# Mutating a minibinder against a PncC family amidohydrolase

The surface this binder covers on its target, a PncC family amidohydrolase, is a patch of helices and loops where acidic side chains lie beside nonpolar and aromatic ones. Structures and outcomes here are computed rather than measured, with every effect resting on a prediction model's score for the interface.

Target sequence: MAKKNAEKSLYDKNDLQSIASFLIKSKATLSVAESVTSGCLQTAFSLAEGATMFFQGGITVYQGGQKTRILDVEPIYGEHNEFVNSQVACQMALGANKLFLSKYAIAITGFTQQIPDHEFKNPYAYYAIAKDREIVLEGYIEAVKDDSFSIQECYTQQILKLFKNLLNGD

Starting binder: SRRAELYRQKRRVLSRIIEIELRLQGPPVVDMDAVRDMYVLPPRVFYDRLFAMVRAKHGDDPLVEELGRLFEEVLRLKAEIAAA

This is the structural model for those sequences.
Amino acid sequence: MAKKNAEKSLYDKNDLQSIASFLIKSKATLSVAESVTSGCLQTAFSLAEGATMFFQGGITVYQGGQKTRILDVEPIYGEHNEFVNSQVACQMALGANKLFLSKYAIAITGFTQQIPDHEFKNPYAYYAIAKDREIVLEGYIEAVKDDSFSIQECYTQQILKLFKNLLNGD
Amino acid sequence: SRRAELYRQKRRVLSRIIEIELRLQGPPVVDMDAVRDMYVLPPRVFYDRLFAMVRAKHGDDPLVEELGRLFEEVLRLKAEIAAA
């Protein structure tokens, strides 16, 4: 299967290869902490050429209590918007940085569906990237999709591009 | 909608809770060593224990009294959201 049979892959292979090459050359390591993407980031990085040289692993913390217990997310900040906010994403990234002893950690927390009672138009997520226990990038992304897997795919593609751009010296 | 309004009320209450906790003890806004395993407990148990810890540490501060009322409001809102 030289080319994906759909015009879009779960992730952009060029973005993934650029990330892997950078991390391997710089001898840096990576971990991920995800909720809404439920393993999609972990899968993407595991498929990189040379993944065993940089990818330490990842964790899916699907419930708020697990974010608190495993990644030290403060539950009061978590309660504020059902664990979907910038503070939680940052704390998840810092927690993964510590848990996996990686140089970089990426975290994402968000929704796979528009929650009607939150009055948002599109599914959204907060992400953060930690380096050496400091937040170096954080933000907000949306997925203009209407099924859970397409939303997860959209988040994954955006996170890979954001991380690639960060590493390339933006 | 009614659910959206309940979630907005919960966010407002929690914003005040965060403000008070930052004033009382700064970041982190809770003692993570103490709460790490409590959050998987039922919400009533979690908030009752958290309040007891805050009162033990900060005594009769008027902000602690307000915090107690705000914890009860979060519990009420969570129950209403679940019922809606």

The 84-residue binder has four helices and lies mainly over target residues G64 to F83. Each mutant is built from, and compared with, the best design so far, called the reference. Mutations are always in the binder.

## Mutant 1

Q: What do R3K and Y39L do together?

A: Predicted binding is reduced. Position 3 has no stable target contact either way. Y39 lies against target G64, G65, P75, E79 and F83 and hydrogen-bonds to E79. Leucine lacks the ring and hydroxyl and meets G65, T68 and R69 instead, making it the likelier cause.

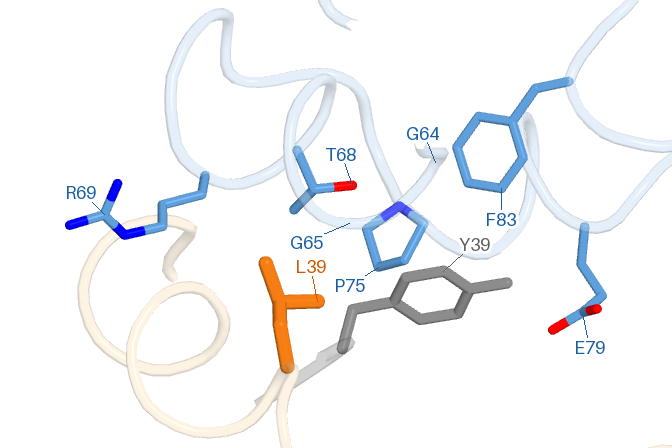
Y39L, with the old side chain gray, the new one orange, and target residues including P75, E79 and F83 blue. Each close-up shows one of several predicted models, with close polar atoms joined by dashes; the description keeps to bonds found in a majority of the models.

## Mutant 2

Q: How does the combination L14R, M32I and K78H fare?

A: It is far inferior by the score. In the reference, L14 touches target E79 and H80, M32 covers target D72 through P75, and K78 forms a salt bridge with E79. The mutant cannot be placed reliably, so its contacts are unknown.

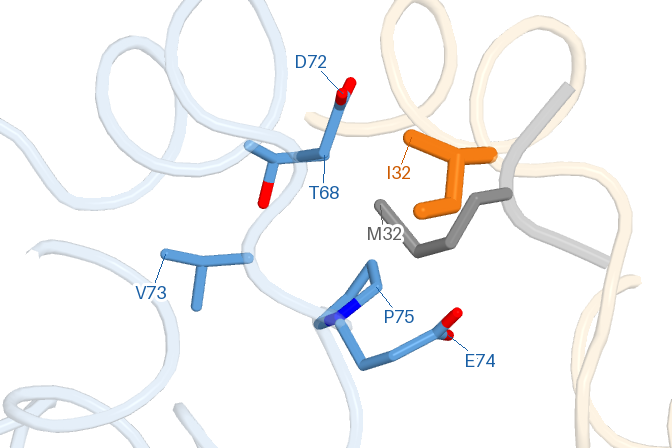
M32I beside target D72, V73, E74 and P75.

## Mutant 3

Q: What follows from S15D, in helix 1?

A: Predicted binding is improved, and this becomes the reference. Both serine and aspartate hydrogen-bond to target H80, but a carboxylate may be the stronger partner for histidine. Binder R36 also gains a backbone hydrogen bond to target T68, and binder V74 meets target E79.

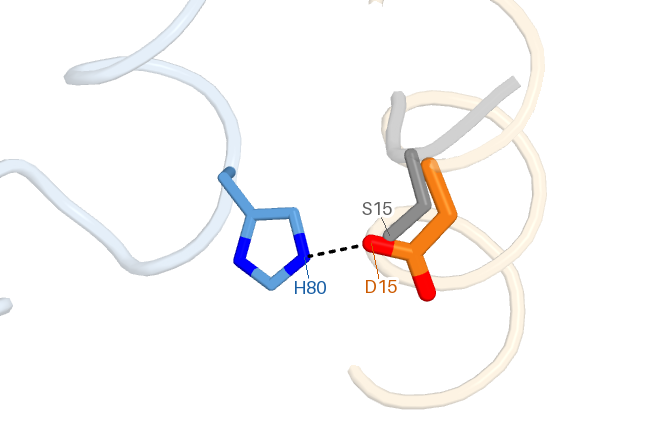
S15D beside target H80.

## Mutant 4

Q: What about S1W with L14G?

A: The pair is computed to be highly unfavorable. S1 only grazes target E119, whereas L14 rests on target E79 and H80. No dependable complex emerges, but glycine removes that side chain and may loosen helix 1.

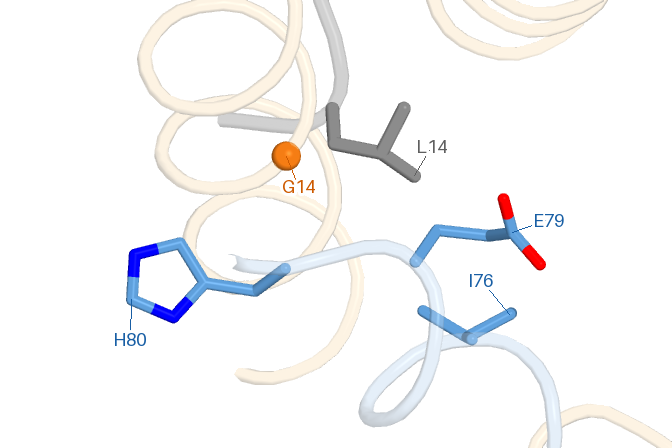
L14G near target I76, E79 and H80.

## Mutant 5

Q: How does helix 1 respond to Y7F, L14F and I18Y?

A: The set is predicted to impair binding. On the target, F7 keeps E82 and adds P116, F14 trades H80 for I76, and Y18 retains I76 and Y77. Binder V29 loses its backbone hydrogen bond to target E74 and its contact with Y77, so the larger rings may crowd the binder's loop.

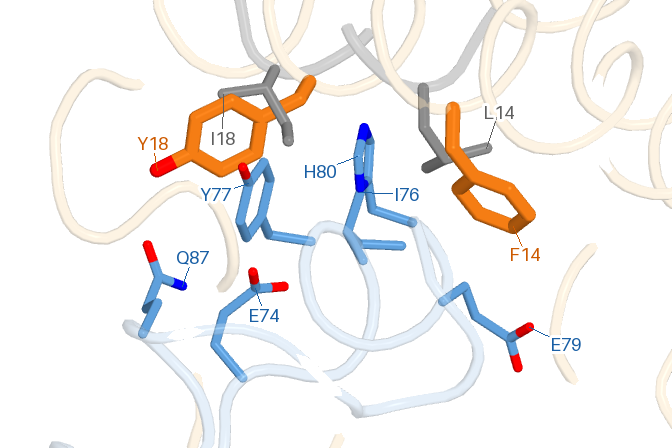
I18Y and L14F near target I76, Y77, E79 and H80.

## Mutant 6

Q: What is the effect of R11E and D37M?

A: Predicted binding is sharply reduced, with no trustworthy placement. R11 forms a salt bridge with target D117, and D37 with target R69. Reversing one charge and removing the other probably breaks both.

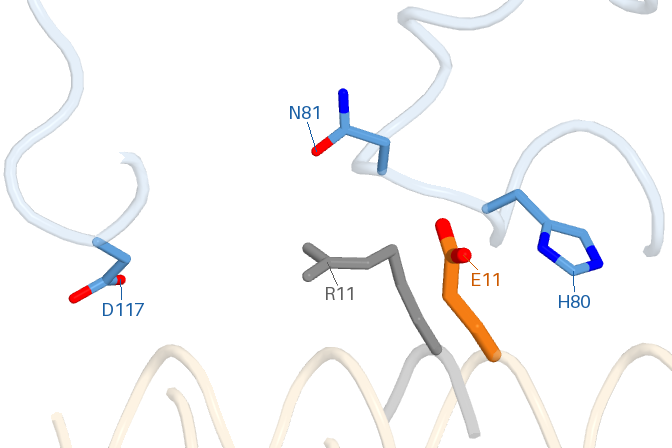
R11E near target H80, N81 and D117.

## Mutant 7

Q: What does Y47L do in helix 3?

A: It is predicted to impair binding severely. Tyrosine touches target I76 and hydrogen-bonds to target E79, while leucine makes no lasting contact. Binder Y39 also stops packing against E79. Tyrosine's reach and hydroxyl seem to matter.

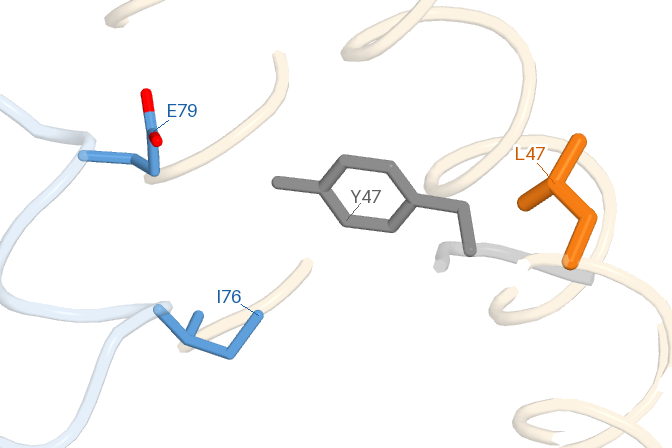
Y47L beside target I76 and E79.

## Mutant 8

Q: And K78A, in helix 4?

A: It is far inferior by the score, and the binder's position becomes uncertain. Alanine cannot replace lysine's packing or salt bridge with target E79, which suggests that this pairing anchors the complex.

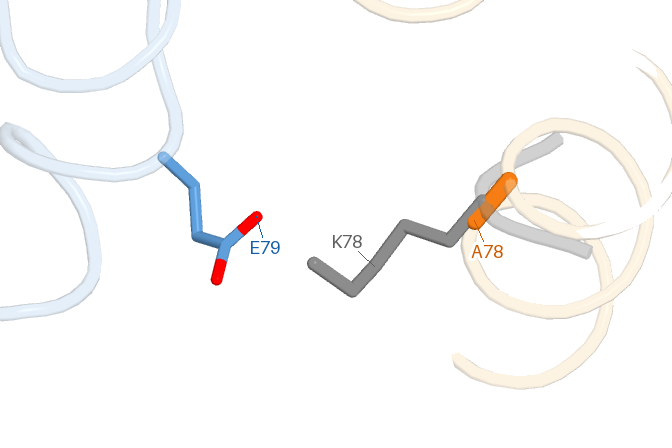
K78A opposite target E79.

## Mutant 9

Q: Where do R11M and V30Y lead?

A: Predicted binding is greatly reduced. M11 still touches target H80 and N81 but loses the salt bridge to D117. Y30 presses on target E74 and I76, which valine merely brushes, and binder K10 loses its hydrogen bond to the target's E79 backbone. Lost charge, added bulk or both could be responsible.

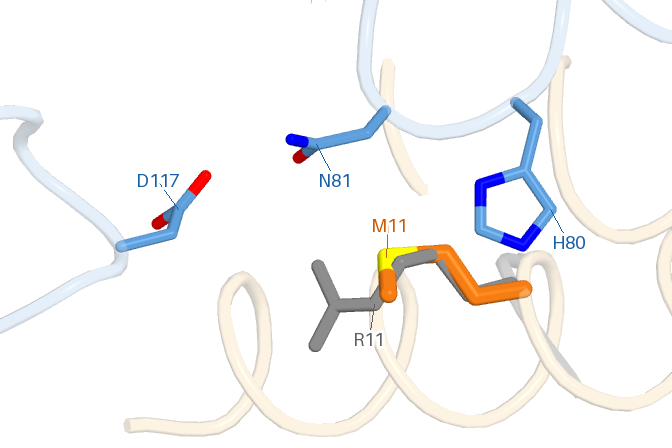
R11M near target H80, N81 and D117.

## Mutant 10

Q: What comes of E21M with L75V?

A: The pair is computed to be favorable, and both join the reference. Unlike glutamate, M21 settles against target I76, which binder L14 now reaches too. Binder position 75 has no stable contact either way, so nonpolar cover for I76 is the likelier explanation.

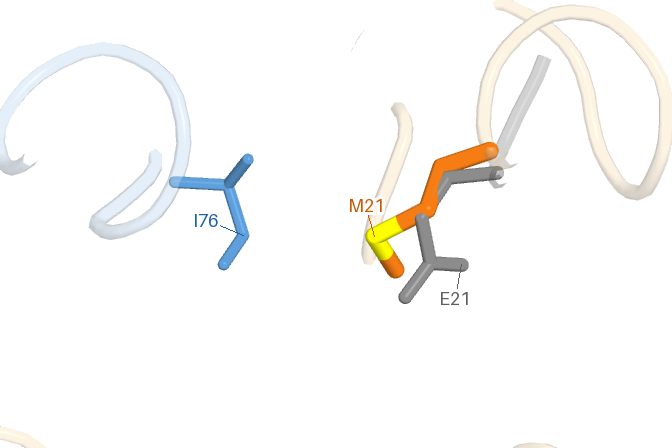
E21M beside target I76.

## Mutant 11

Q: How do R8Q, P27K and D61S compare with the reference?

A: The mutant is superior by the score, and all three are carried forward. Q8 gives up arginine's hydrogen bond to the backbone of target D117, K27 just skims target Y77, and position 61 stays out of steady contact. These contacts do not explain the gain.

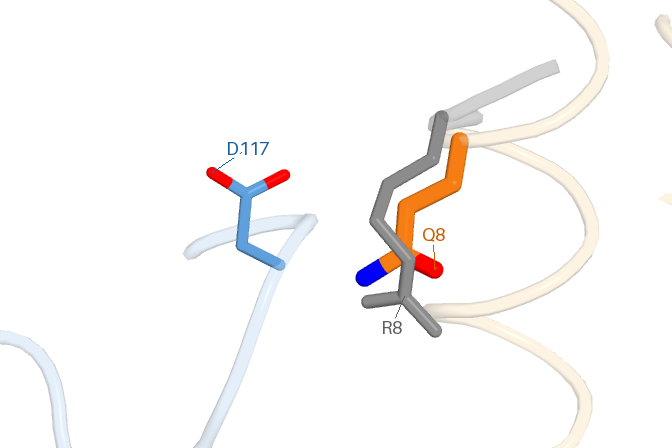
R8Q near target D117.

## Mutant 12

Q: What happens with R11Y, D37S and Y39L?

A: They are computed to be strongly unfavorable, and no reliable arrangement is found. The replaced side chains supply salt bridges to target D117 and R69 and hydrogen bonds to N81 and E79. Losing several together plausibly unseats the binder.

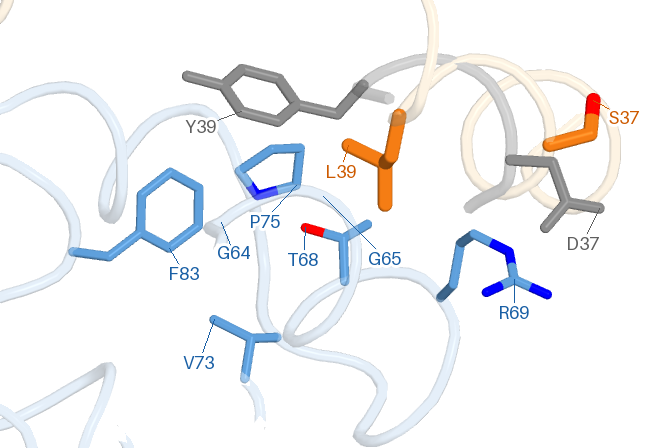
Y39L and D37S, laid onto the earlier design's pose, near target G65, R69, P75 and F83.

## Mutant 13

Q: What results from L14I, V30I and F46K?

A: Predicted binding is reduced. On the target, I14 keeps E79 and H80 but loses I76, I30 leaves E74, and K46 gives up phenylalanine's contacts with P75 and I76. Binder I18 gains I76 as M21 loses it. Thinner cover of this nonpolar patch may be the cost.

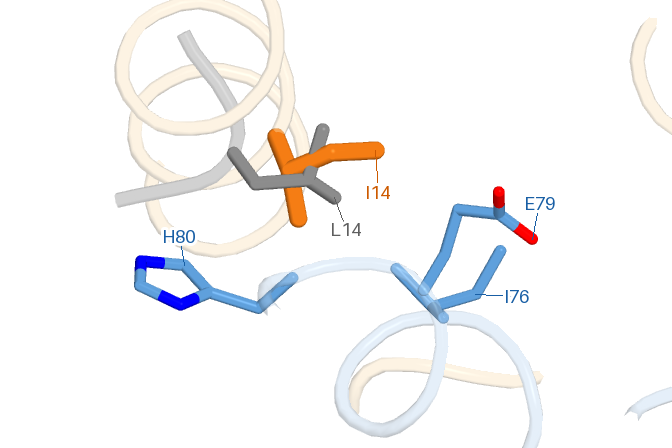
L14I near target I76, E79 and H80.

## Mutant 14

Q: What does Y39L do alone?

A: It is predicted to impair binding. Leucine keeps target G65, P75 and F83 but loses G64 and E79, including the hydrogen bond. Here the effect belongs to one mutation, and a smaller nonpolar side chain appears insufficient.

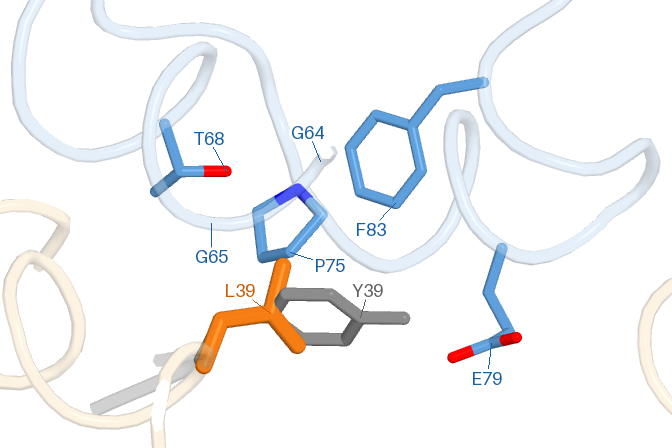
Y39L among target G64, G65, P75, E79 and F83.

## Mutant 15

Q: How do two arginines, Y7R and K78R, fare?

A: The mutant is far inferior by the score. R7 exchanges packing against target E82 and P116 for a salt bridge with E82, and R78 preserves the bridge to target E79. However, binder R11 loses its bridge to target D117, and binder M21 and V29 leave target I76. These losses may outweigh the new pairing.

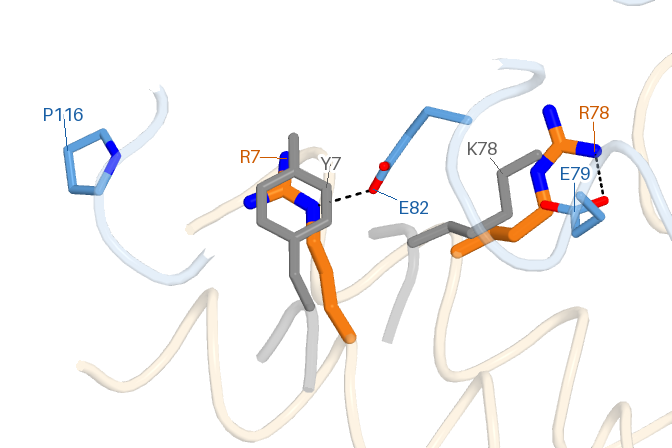
Y7R and K78R near target E79, E82 and P116.

## What the target wants

The best design is mutant 11, far superior to the start by the score, with a confidently predicted interface. It carries R8Q, S15D, E21M, P27K, D61S and L75V.

Final binder: SRRAELYQQKRRVLDRIIEIMLRLQGKPVVDMDAVRDMYVLPPRVFYDRLFAMVRAKHGDSPLVEELGRLFEEVVRLKAEIAAA

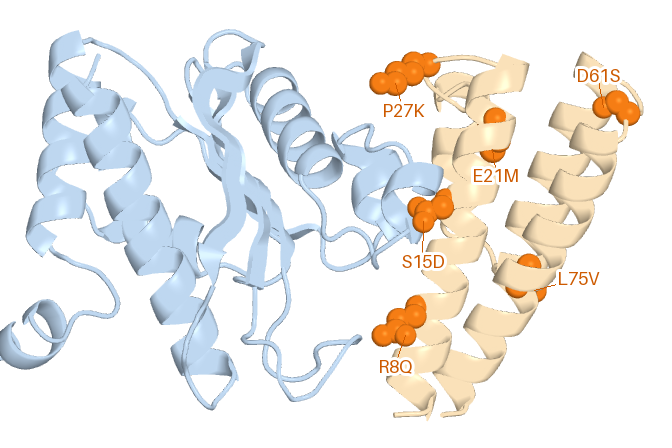
The final complex, target pale blue and binder pale orange, with side chains that differ from the start as orange spheres.

The predictions favor surrounding target E79 with lysines at binder positions 10 and 78 and hydrogen-bonding tyrosines at 39 and 47. Single mutations support Y39, Y47 and K78, as well as aspartate at 15 facing target H80.

They also favor nonpolar cover for target P75 and I76, supplied by binder L14, M21, M32 and F46, and complementary charges, with binder R11 facing target D117 and binder D37 facing target R69. This evidence comes from combined mutations and is less certain.

The predictions argue against shortening the tyrosines at 39 and 47, removing those charges, or placing glycine or charged residues at the nonpolar positions. An extra salt bridge is no guarantee of better predicted binding when other contacts give way.